The site on this helix-turn-helix transcriptional regulator from Lactobacillaceae posed a mixed chemical problem. Its helices and loops placed acidic, basic and amide side chains right beside a few hydrophobic ones, so an antibody Fv had to cover nonpolar surface while finding partners for any polar groups it took out of water. All structures and binding outcomes described here were computed, and none was measured.

Target sequence: MSFKDDIKTLRRQSNLTQEALAQKLHVTRQTVSTWETGKNMPSLETLHALSQLFNISLEKLLFNEEIAMKKDNIVVGLLV

Starting Fv: VH: QVQLVQSGGGVVQPGRSLKLSCLASGYTNDSYFMNWVKQRPGRGLEWIGRIDWKFGMIHYNQDFKDRFTISRDKSKNTLYLQMNSLRPEDTAVYYCARDEDGPLDDWGQGTLVTVSS VL: DIQMTQSPSTLSASVGDRVTITCKASENIDDQLSWYQQKPGKAPKLLIYGASNLQTGVPSRFSGSGSGTDFTLTISSLQPDDFATYYCGQEEMAPGTFGQGTKVEVK

Structure prediction before any mutation:
Amino acid sequence: MSFKDDIKTLRRQSNLTQEALAQKLHVTRQTVSTWETGKNMPSLETLHALSQLFNISLEKLLFNEEIAMKKDNIVVGLLV
Amino acid sequence: QVQLVQSGGGVVQPGRSLKLSCLASGYTNDSYFMNWVKQRPGRGLEWIGRIDWKFGMIHYNQDFKDRFTISRDKSKNTLYLQMNSLRPEDTAVYYCARDEDGPLDDWGQGTLVTVSS
Amino acid sequence: DIQMTQSPSTLSASVGDRVTITCKASENIDDQLSWYQQKPGKAPKLLIYGASNLQTGVPSRFSGSGSGTDFTLTISSLQPDDFATYYCGQEEMAPGTFGQGTKVEVK
């Protein structure tokens, strides 16, 4: 339920269009659109790429577990 | 139902600070942005910034970034706008608004801030 | 930043008229455009999202069209309740931006 909303939020937080995200992941804009509307889930390989791109654990991305962003070692990825 | 209830406005002197509040209720998830929007009397809408509710990352309109700070307290379901060094041109109604999918689909009732000497 | 330009700034019309308001984005925003209605003393209300999708509870006389940079809001038969100011906006890309507004005055 929340994956489609989380992925859209993370993309918009990175100030990326669907097209720009698609280019970074080597997929089509339409494919990104299907993730954000809840019509499809990304492959595991693509989920890993999303995890790296947004600097968020795969667990948080898939299971809506709030990452505490361990306060000692917050990893600030390429989201800035 | 979903509601955004605003508070914290008023009349203040130039150079002073105010903190606006926006209490959210009725939401079932936290995958959305909360936005602040300014509207000067007789003028259009001006976007101030947004905070993603789940992750806490903030985007600002550069015109406001130096004096305005957005924050939230998830335990109180409350969005805040801290306004510092207020000027007469900050006199406006300030709205909070939720965006889950891009459009601003829920709006608070607005809070009037008047900055006068 | 994506600039949004509305036309006209003010429009006078009679009940029953077909009303058309345009919005032009300075860059391609695909279909990521919203239309809002604001009545005096009230918060804006979302009418149209994704350029053409009618928000729940909005009368079917409202419609939206366009993609890319050129967008249109149409009221097929103006009603007394439609006296208001209308804004286009995009919030997909930060900073969010709005058109300057179109005031529709009912004659």
């Amino acid at each position: 339920m929340s994956f489609k909303d989380d992925i859209k939020t993370l993309r918009r937080q990175s100030n990326l269009t669907q097209e720009a995200l698609a280019q970074k992941l080597h997929v089509t804009r339409q494919t990104v659109s299907t993730w954000e509307t809840g019509k499809n889930m990304p492959s595991l390989e693509t989920l890993h790429a999303l995890s790296q791109l947004f600097n968020i654990s795969l667990e948080k991305l898939l299971f809506n577990e709030e990452i505490a962003m361990k306060k000692d070692n917050i990893v600030v990825g390429l989201l800035v | 139902q979903v509601q955004l209830v605003q508070s914290g406005g008023g009349v203040v002197q130039p150079g002073r600070s105010l903190k606006l509040s926006c209490l959210a209720s009725g939401y079932t998830n936290d995958s959305y942005f909360m936005n602040w929007v300014k509207q000067r009397p007789g003028r259009g809408l001006e976007w101030i910034g947004r905070i993603d509710w789940k992750f806490g990352m903030i985007h600002y309109n550069q015109d406001f970034k130096d004096r305005f700070t957005i924050s939230r307290d998830k335990s109180k379901n409350t969005l805040y706008l801290q306004m510092n060094s207020l000027r007469p041109e900050d006199t406006a109604v300030y709205y909070c608004a939720r965006d889950e999918d891009g459009p601003l689909d829920d709006w608070g009732q607005g809070t009037l801030v008047t900055v006068s000497s | 930043d994506i600039q949004m330009t509305q036309s006209p700034s003010t429009l006078s019309a009679s009940v029953g008229d077909r009303v058309t308001i345009t919005c032009k984005a300075s860059e391609n925003i695909d279909d990521q455009l919203s239309w809002y209605q604001q009545k005096p003393g009230k918060a804006p209300k979302l009418l149209i999202y994704g350029a053409s999708n009618l928000q729940t509870g909005v009368p079917s006389r409202f419609s939206g069209s366009g993609s890319g940079t050129d967008f249109t809001l149409t009221i097929s038969s103006l009603q007394p309740d439609d006296f208001a100011t209308y804004y286009c906006g995009q919030e997909e890309m930060a900073p969010g931006t709005f058109g300057q507004g179109t005031k529709v005055e009912v004659k």

Residues are numbered sequentially along each chain, not by an antibody scheme. At the start, heavy-chain CDR-H1 and CDR-H2 lay along the target helix running through D5, T9 and Q13. CDR-H3 and light-chain CDR-L3 met around target R12, and CDR-L3 continued onto the loop at target N15. Each design was made from, and compared with, the best one so far, called the template.

## Design 1: light-chain E91->L

Light-chain E91->L, in CDR-L3, left predicted binding about the same. The glutamate had hydrogen-bonded to target R12 through its backbone, which leucine could also do in principle. That may explain the tolerance, but the mutant had no reliable pose in which to check it. The starting Fv remained the template.

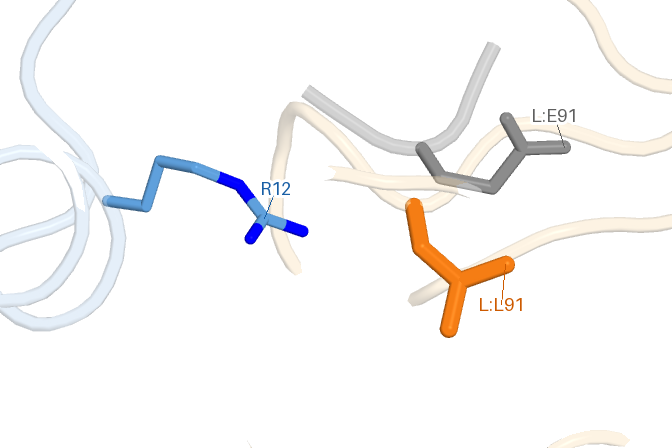
Light-chain E91->L beside target R12, with the old side chain in gray, the new one in orange and the target residue in blue. The close-ups each come from a single predicted structure, whose polar contacts are dashed; the discussion ignores those that don't recur across predictions.

## Design 2: heavy-chain H59->S

Heavy-chain H59->S, in CDR-H2, made a better predicted binder. Histidine had rested against target Q13 and hydrogen-bonded to its backbone, whereas serine bonded to the glutamine itself. Heavy-chain R50 also gained a hydrogen bond to Q13, and heavy-chain K54 settled against target D6, although heavy-chain D30 came near the like charge of target E65. The smaller side chain probably left room for a better polar network around Q13. This design became the template.

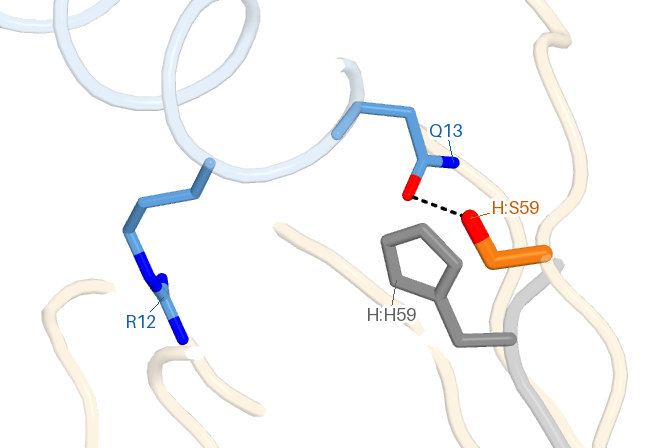
Heavy-chain H59->S with target R12 and Q13.

## Design 3: heavy-chain F33->Y

With heavy-chain F33->Y in CDR-H1, the Fv was a poorer predicted binder. The phenylalanine ring had lain against target T9, R12 and Q13, in the middle of the site. Tyrosine adds only a hydroxyl, but that group needs both space and a hydrogen-bond partner, and it may have lacked either. The mutant could not be placed with confidence, so this remained a guess. The mutation was dropped.

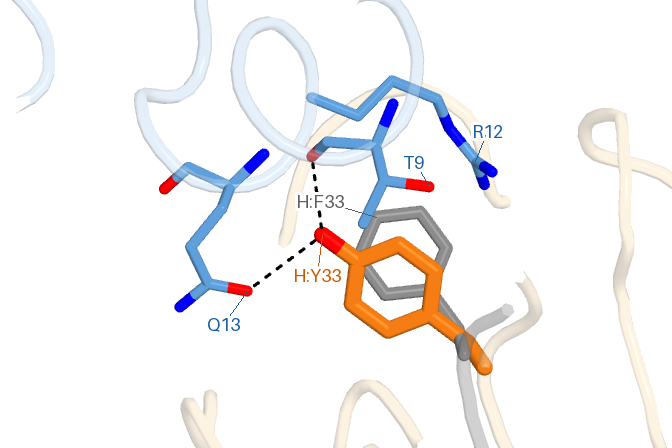
Heavy-chain F33->Y with target T9, R12 and Q13.

## Design 4: heavy-chain F55->L

Heavy-chain F55->L, in CDR-H2, gave a far poorer predicted binder. Phenylalanine had covered the hydrophobic pair L10 and I56 on the target and also touched target D6. With leucine, no dependable binding pose emerged. Leucine is also hydrophobic, but it is shorter and has no flat face, which suggested that this patch needed the reach or shape of the ring. The template kept F55.

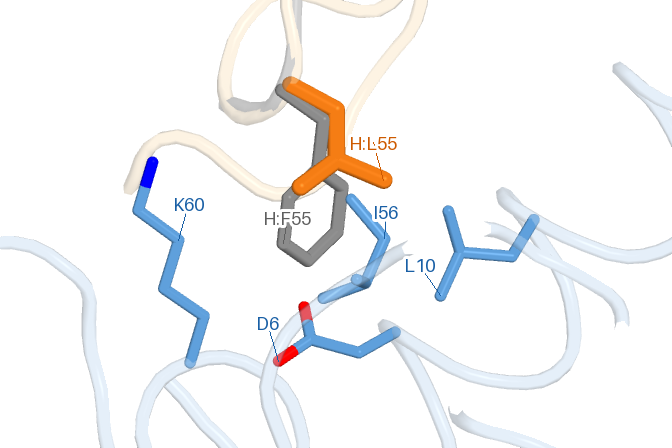
Heavy-chain F55->L, with the variant laid onto the template's pose, beside target D6, L10, I56 and K60.

## Design 5: heavy-chain D30->A and G102->S, light-chain E91->R

Combining heavy-chain D30->A and G102->S with light-chain E91->R produced a much poorer predicted binder. In the template, heavy-chain D30 in CDR-H1 had sat near target E65, heavy-chain G102 in CDR-H3 had grazed target R12, and the light-chain E91 backbone had bonded to that same arginine. The new arrangement was too uncertain to read. A positive charge beside R12 could have repelled it, or serine could have crowded a spot suited to glycine, but neither mutation was tested alone. All three were discarded.

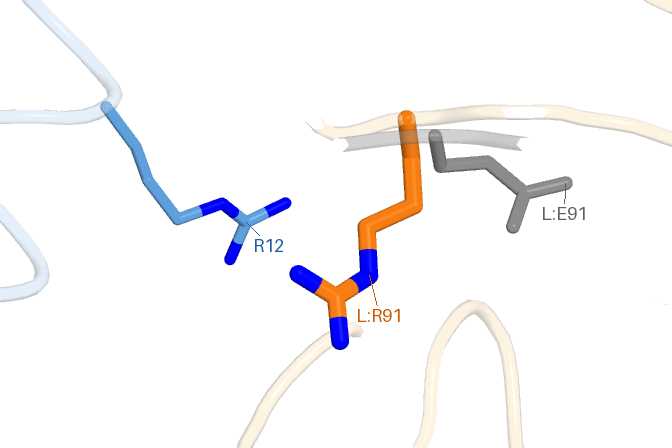
Light-chain E91->R with target R12.

## Design 6: heavy-chain D52->I

Heavy-chain D52->I, in CDR-H2, yielded a better predicted binder. Aspartate had touched target T9, while isoleucine lay against both T9 and Q13. Threonine and glutamine are polar, yet their methyl and methylene groups offer surface that a branched hydrocarbon can cover without the cost of burying a charge. That was a plausible source of the gain.

The neighbors shifted too. Heavy-chain S31 gained hydrogen bonds to the backbone of target D5 and D6, while heavy-chain R50 lost its bonds to target R12 and Q13, and heavy-chain M57 lost its bond to Q13. The mutation joined H59->S in the template.

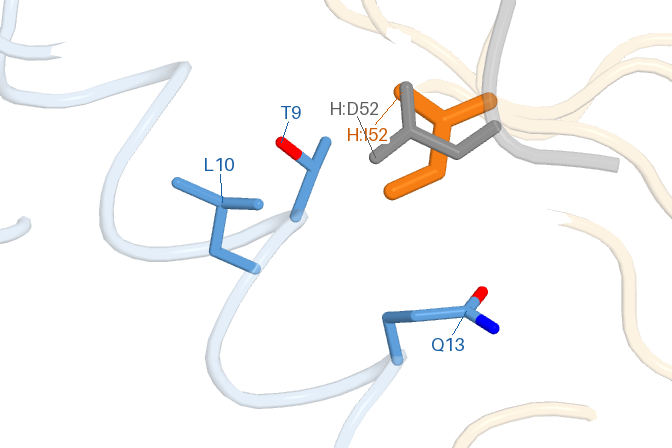
Heavy-chain D52->I with target T9, L10 and Q13.

## Design 7: heavy-chain I52->D and S59->H, light-chain E92->N

Heavy-chain I52->D and S59->H, together with light-chain E92->N, made a far poorer predicted binder. The heavy-chain mutations undid both earlier gains at target T9 and Q13. The CDR-L3 mutation removed a carboxylate that had formed salt bridges with target R11 and R12, a job a neutral amide cannot do. Losing that charge probably added to the damage, though its share could not be separated from the reversions, and no trustworthy pose was found. The template was unchanged.

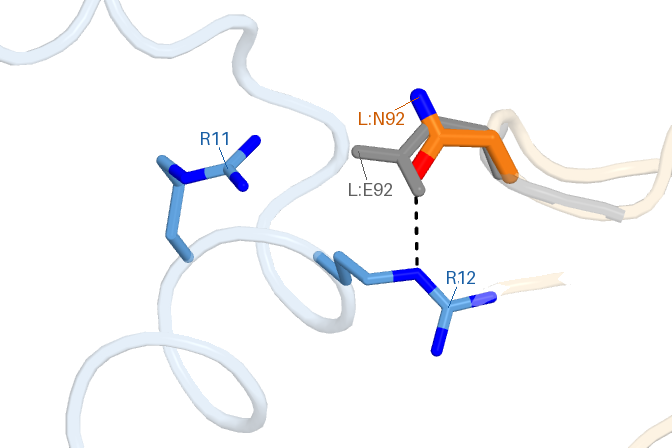
Light-chain E92->N with target R11 and R12.

## Design 8: heavy-chain S31->T and Y32->L, light-chain A94->S

The design carrying heavy-chain S31->T and Y32->L plus light-chain A94->S was a poorer predicted binder. Heavy-chain S31 had nestled against target D5 and D6, hydrogen-bonding to both and to T9, but threonine held no lasting contact. Heavy-chain L32 leaned on target D5, where tyrosine had only brushed T9, and heavy-chain F33 lost contact with target Q13. Light-chain S94 kept the backbone bond to target N15. Threonine's extra methyl may have spoiled a close fit against the helix, although the neighboring mutation could also have moved the loop. None was kept.

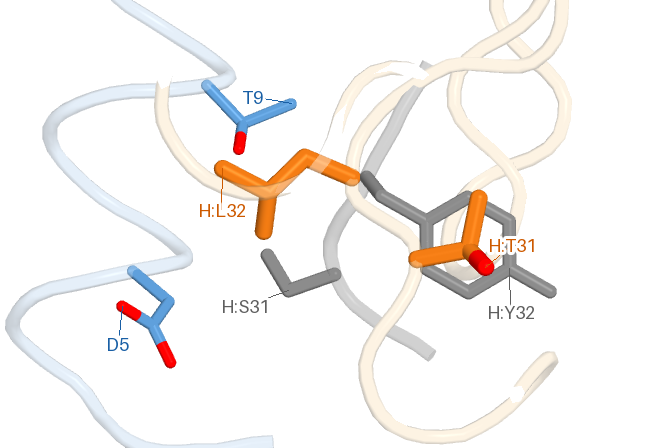
Heavy-chain S31->T and Y32->L, with the old binder laid onto the new pose, beside target D5 and T9.

## Design 9: heavy-chain F33->L and P103->S, light-chain E91->I

Heavy-chain F33->L and P103->S with light-chain E91->I gave a better predicted binder. Leucine kept the ring's contact with target T9 but gave up R12 and Q13. Heavy-chain position 103 had no stable target contact before or after, and light-chain I91 preserved the backbone bond to target R12. Meanwhile, heavy-chain R50 regained hydrogen bonds to target R12 and Q13, and heavy-chain S31 lost those to the backbone of target D5 and D6.

A smaller residue at heavy-chain 33 may have let R50 back in, but changes in CDR-H3 flexibility or light-chain charge could equally have mattered. All three mutations entered the template.

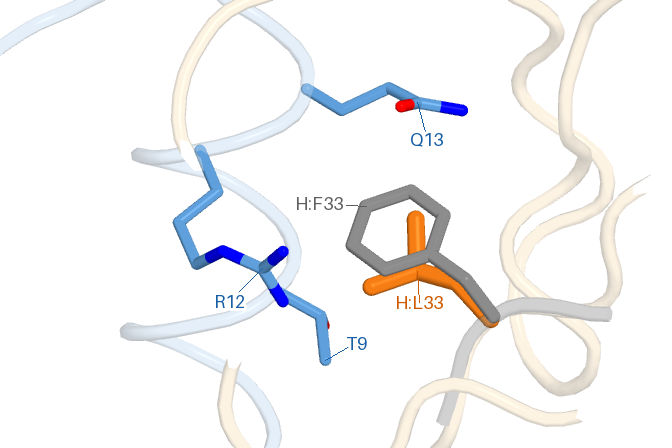
Heavy-chain F33->L with target T9, R12 and Q13.

## Design 10: heavy-chain N29->S and M57->Q, light-chain D30->E

Heavy-chain N29->S and M57->Q plus light-chain D30->E made a comparable predicted binder. Heavy-chain S29 lost the asparagine's contact with target M1. Heavy-chain Q57 kept the backbone bond to target Q13 and traded methionine's contact with target L10 for a hydrogen bond to the backbone of target F54. Light-chain position 30 had no persistent contact in either form. These exchanges may have cancelled or simply mattered little, and the template stayed as it was.

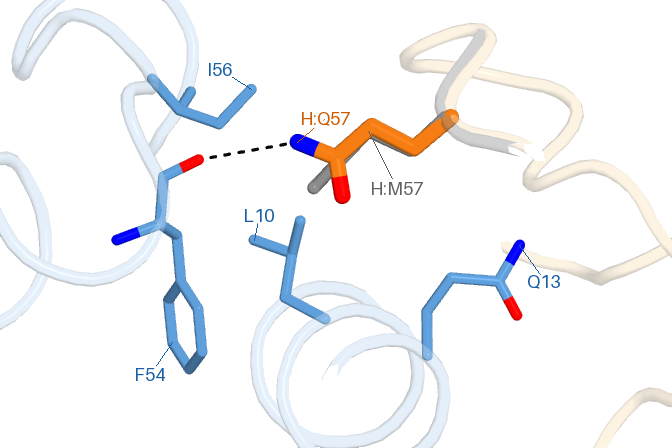
Heavy-chain M57->Q with target L10, Q13, F54 and I56.

## Design 11: heavy-chain N29->S and I51->R, light-chain E92->D

With heavy-chain N29->S and I51->R and light-chain E92->D, the result was a poorer predicted binder. Light-chain E92 had bridged target R11 and R12 and lain along R12, whereas aspartate kept only the R12 salt bridge. Heavy-chain S29 lost target M1, and heavy-chain position 51 only skimmed target Q13 with either residue. Heavy-chain R50 lost its bond to the R12 backbone, while heavy-chain L33 and K74 picked up contacts with target Q13 and E65, respectively. Aspartate's shorter reach was a likely cause, though the added arginine could also have disturbed CDR-H2. The set was not carried forward.

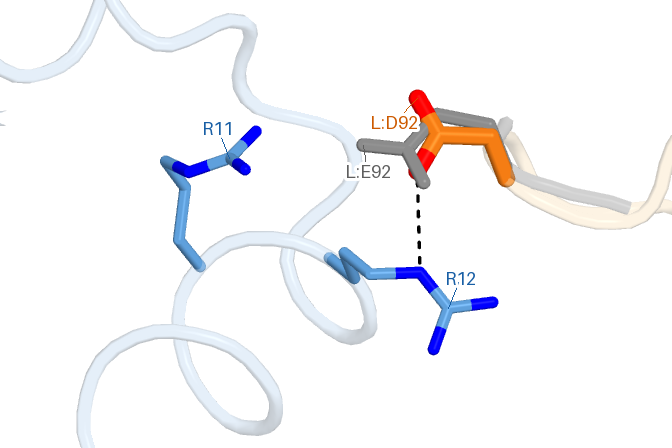
Light-chain E92->D with target R11 and R12.

## Design 12: heavy-chain D30->S

Heavy-chain D30->S was neither a better nor a poorer predicted binder. Aspartate had touched target M1 while sitting near the negative charge of target E65, and serine did neither. Any relief from repulsion was apparently small or offset by the lost contact. The template kept its aspartate.

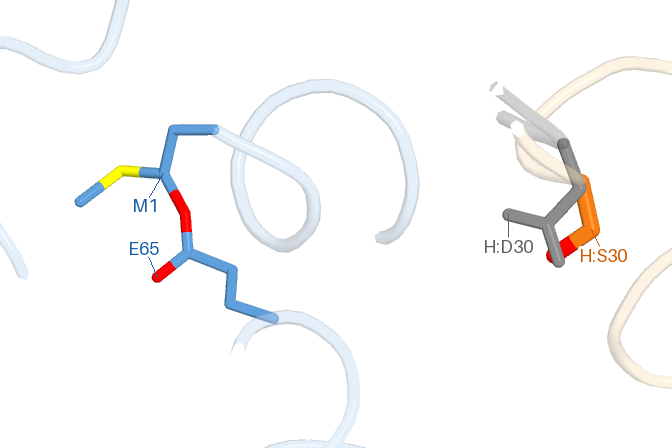
Heavy-chain D30->S with target M1 and E65.

## Design 13: heavy-chain D30->E

Heavy-chain D30->E left predicted binding essentially unchanged. Glutamate stayed near target E65 and lost the contact with target M1. Taken with the serine result, this suggested that neither feature counted for much, as might be expected where water screens charges at the rim of an interface. The mutation was not adopted.

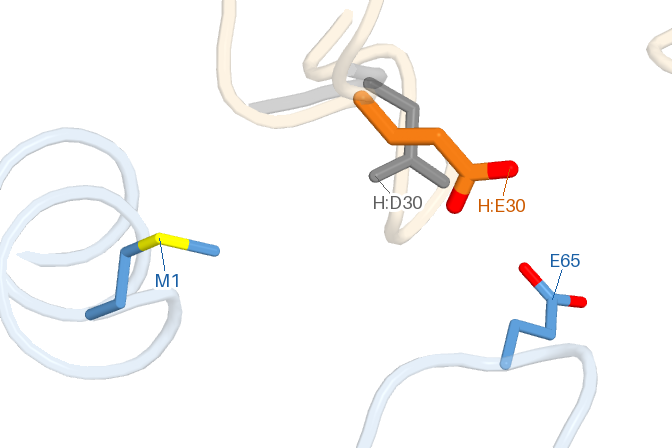
Heavy-chain D30->E with target M1 and E65.

## Design 14: heavy-chain N29->S, M57->Q and E100->Q

Heavy-chain N29->S, M57->Q and E100->Q together made a better predicted binder. On the heavy chain, S29 gave up target M1, Q57 lost target L10 but kept its backbone bond to Q13, and position 100 in CDR-H3 made no steady contact either way. Light-chain M93 gained a contact with target L16.

These contacts did not clearly explain the gain. The first two mutations had also appeared in the neutral design 10, which pointed toward E100->Q, perhaps through removing a charge from an acidic loop. However, that design had also carried light-chain D30->E, so the comparison was not clean. All three mutations passed into the template.

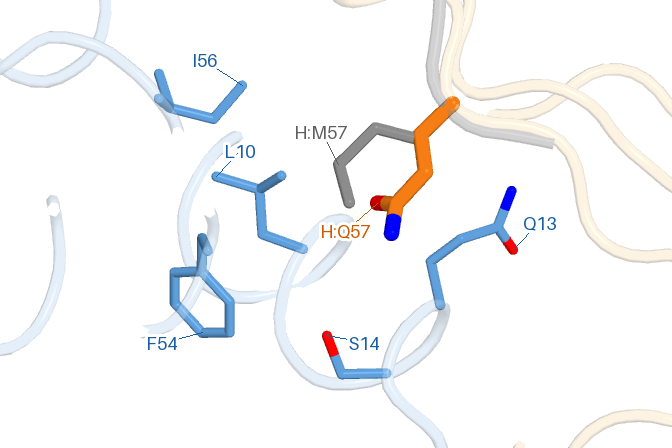
Heavy-chain M57->Q with target L10, Q13, S14, F54 and I56.

## Design 15: heavy-chain Y32->D

Heavy-chain Y32->D, in CDR-H1, resulted in a poorer predicted binder. Tyrosine had made only glancing contact with target T9, and aspartate held none. Heavy-chain D30 gained a contact with target M1 and heavy-chain S31 a backbone bond to T9, while light-chain M93 lost target L16. With so little direct contact at stake, the ring may have served mainly to support the loop. The mutation was rejected.

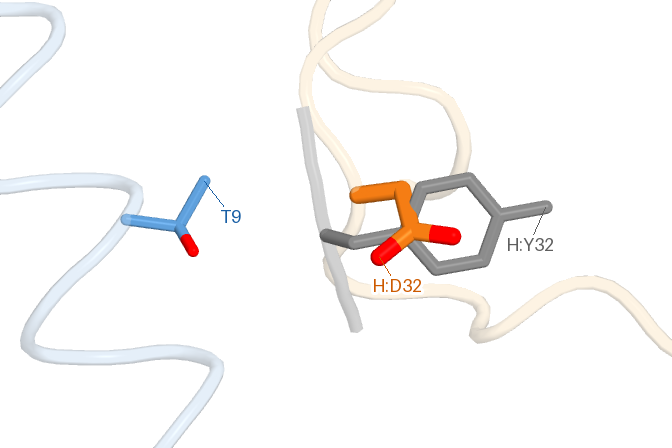
Heavy-chain Y32->D with target T9.

## The final template and what the predictions favored

Design 14 was the best overall, a far better predicted binder than the start, with a confidently modelled interface. It carried heavy-chain N29->S, F33->L, D52->I, M57->Q, H59->S, E100->Q and P103->S, plus light-chain E91->I.

Final Fv: VH: QVQLVQSGGGVVQPGRSLKLSCLASGYTSDSYLMNWVKQRPGRGLEWIGRIIWKFGQISYNQDFKDRFTISRDKSKNTLYLQMNSLRPEDTAVYYCARDQDGSLDDWGQGTLVTVSS VL: DIQMTQSPSTLSASVGDRVTITCKASENIDDQLSWYQQKPGKAPKLLIYGASNLQTGVPSRFSGSGSGTDFTLTISSLQPDDFATYYCGQIEMAPGTFGQGTKVEVK

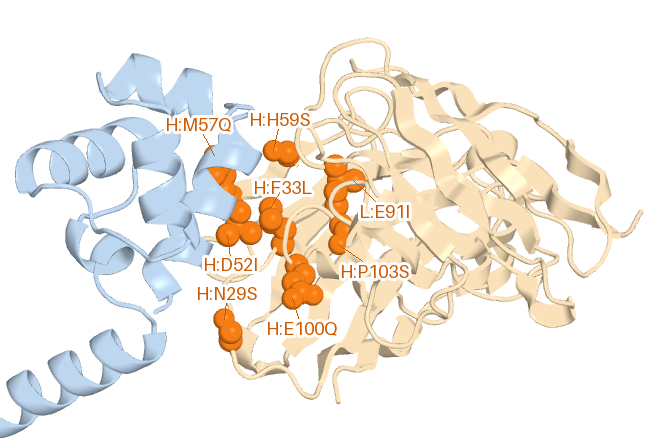
The whole final complex, with the target in pale blue, the binder in pale orange and side chains that differ from the start as orange spheres.

The predictions favored a hydrophobic center, with heavy-chain F55 as an aromatic cover for target L10 and I56, and aliphatic heavy-chain I52 and L33 against target T9. Small polar residues flanked it, heavy-chain S31 bonding to target D6 and heavy-chain S59 joining R50 at target Q13.

Complementary charges surrounded that center. Light-chain E92 supplied an acid long enough to reach both target R11 and R12. Heavy-chain D99, D101, K54 and K74 paired with target R12, K8, D6 and E65, respectively, though none of these was mutated. Light-chain 91 and 94 and heavy-chain 57 bonded through their backbones, and heavy-chain 30 tolerated serine or glutamate.

On the heavy chain, the predictions argued against leucine at 55, tyrosine at 33 and aspartate at 32 or 52. Less certainly, since these came in combinations, they disfavored enlarging heavy-chain S31 or G102, placing arginine at light-chain 91 or heavy-chain 51, and shortening or neutralizing light-chain E92.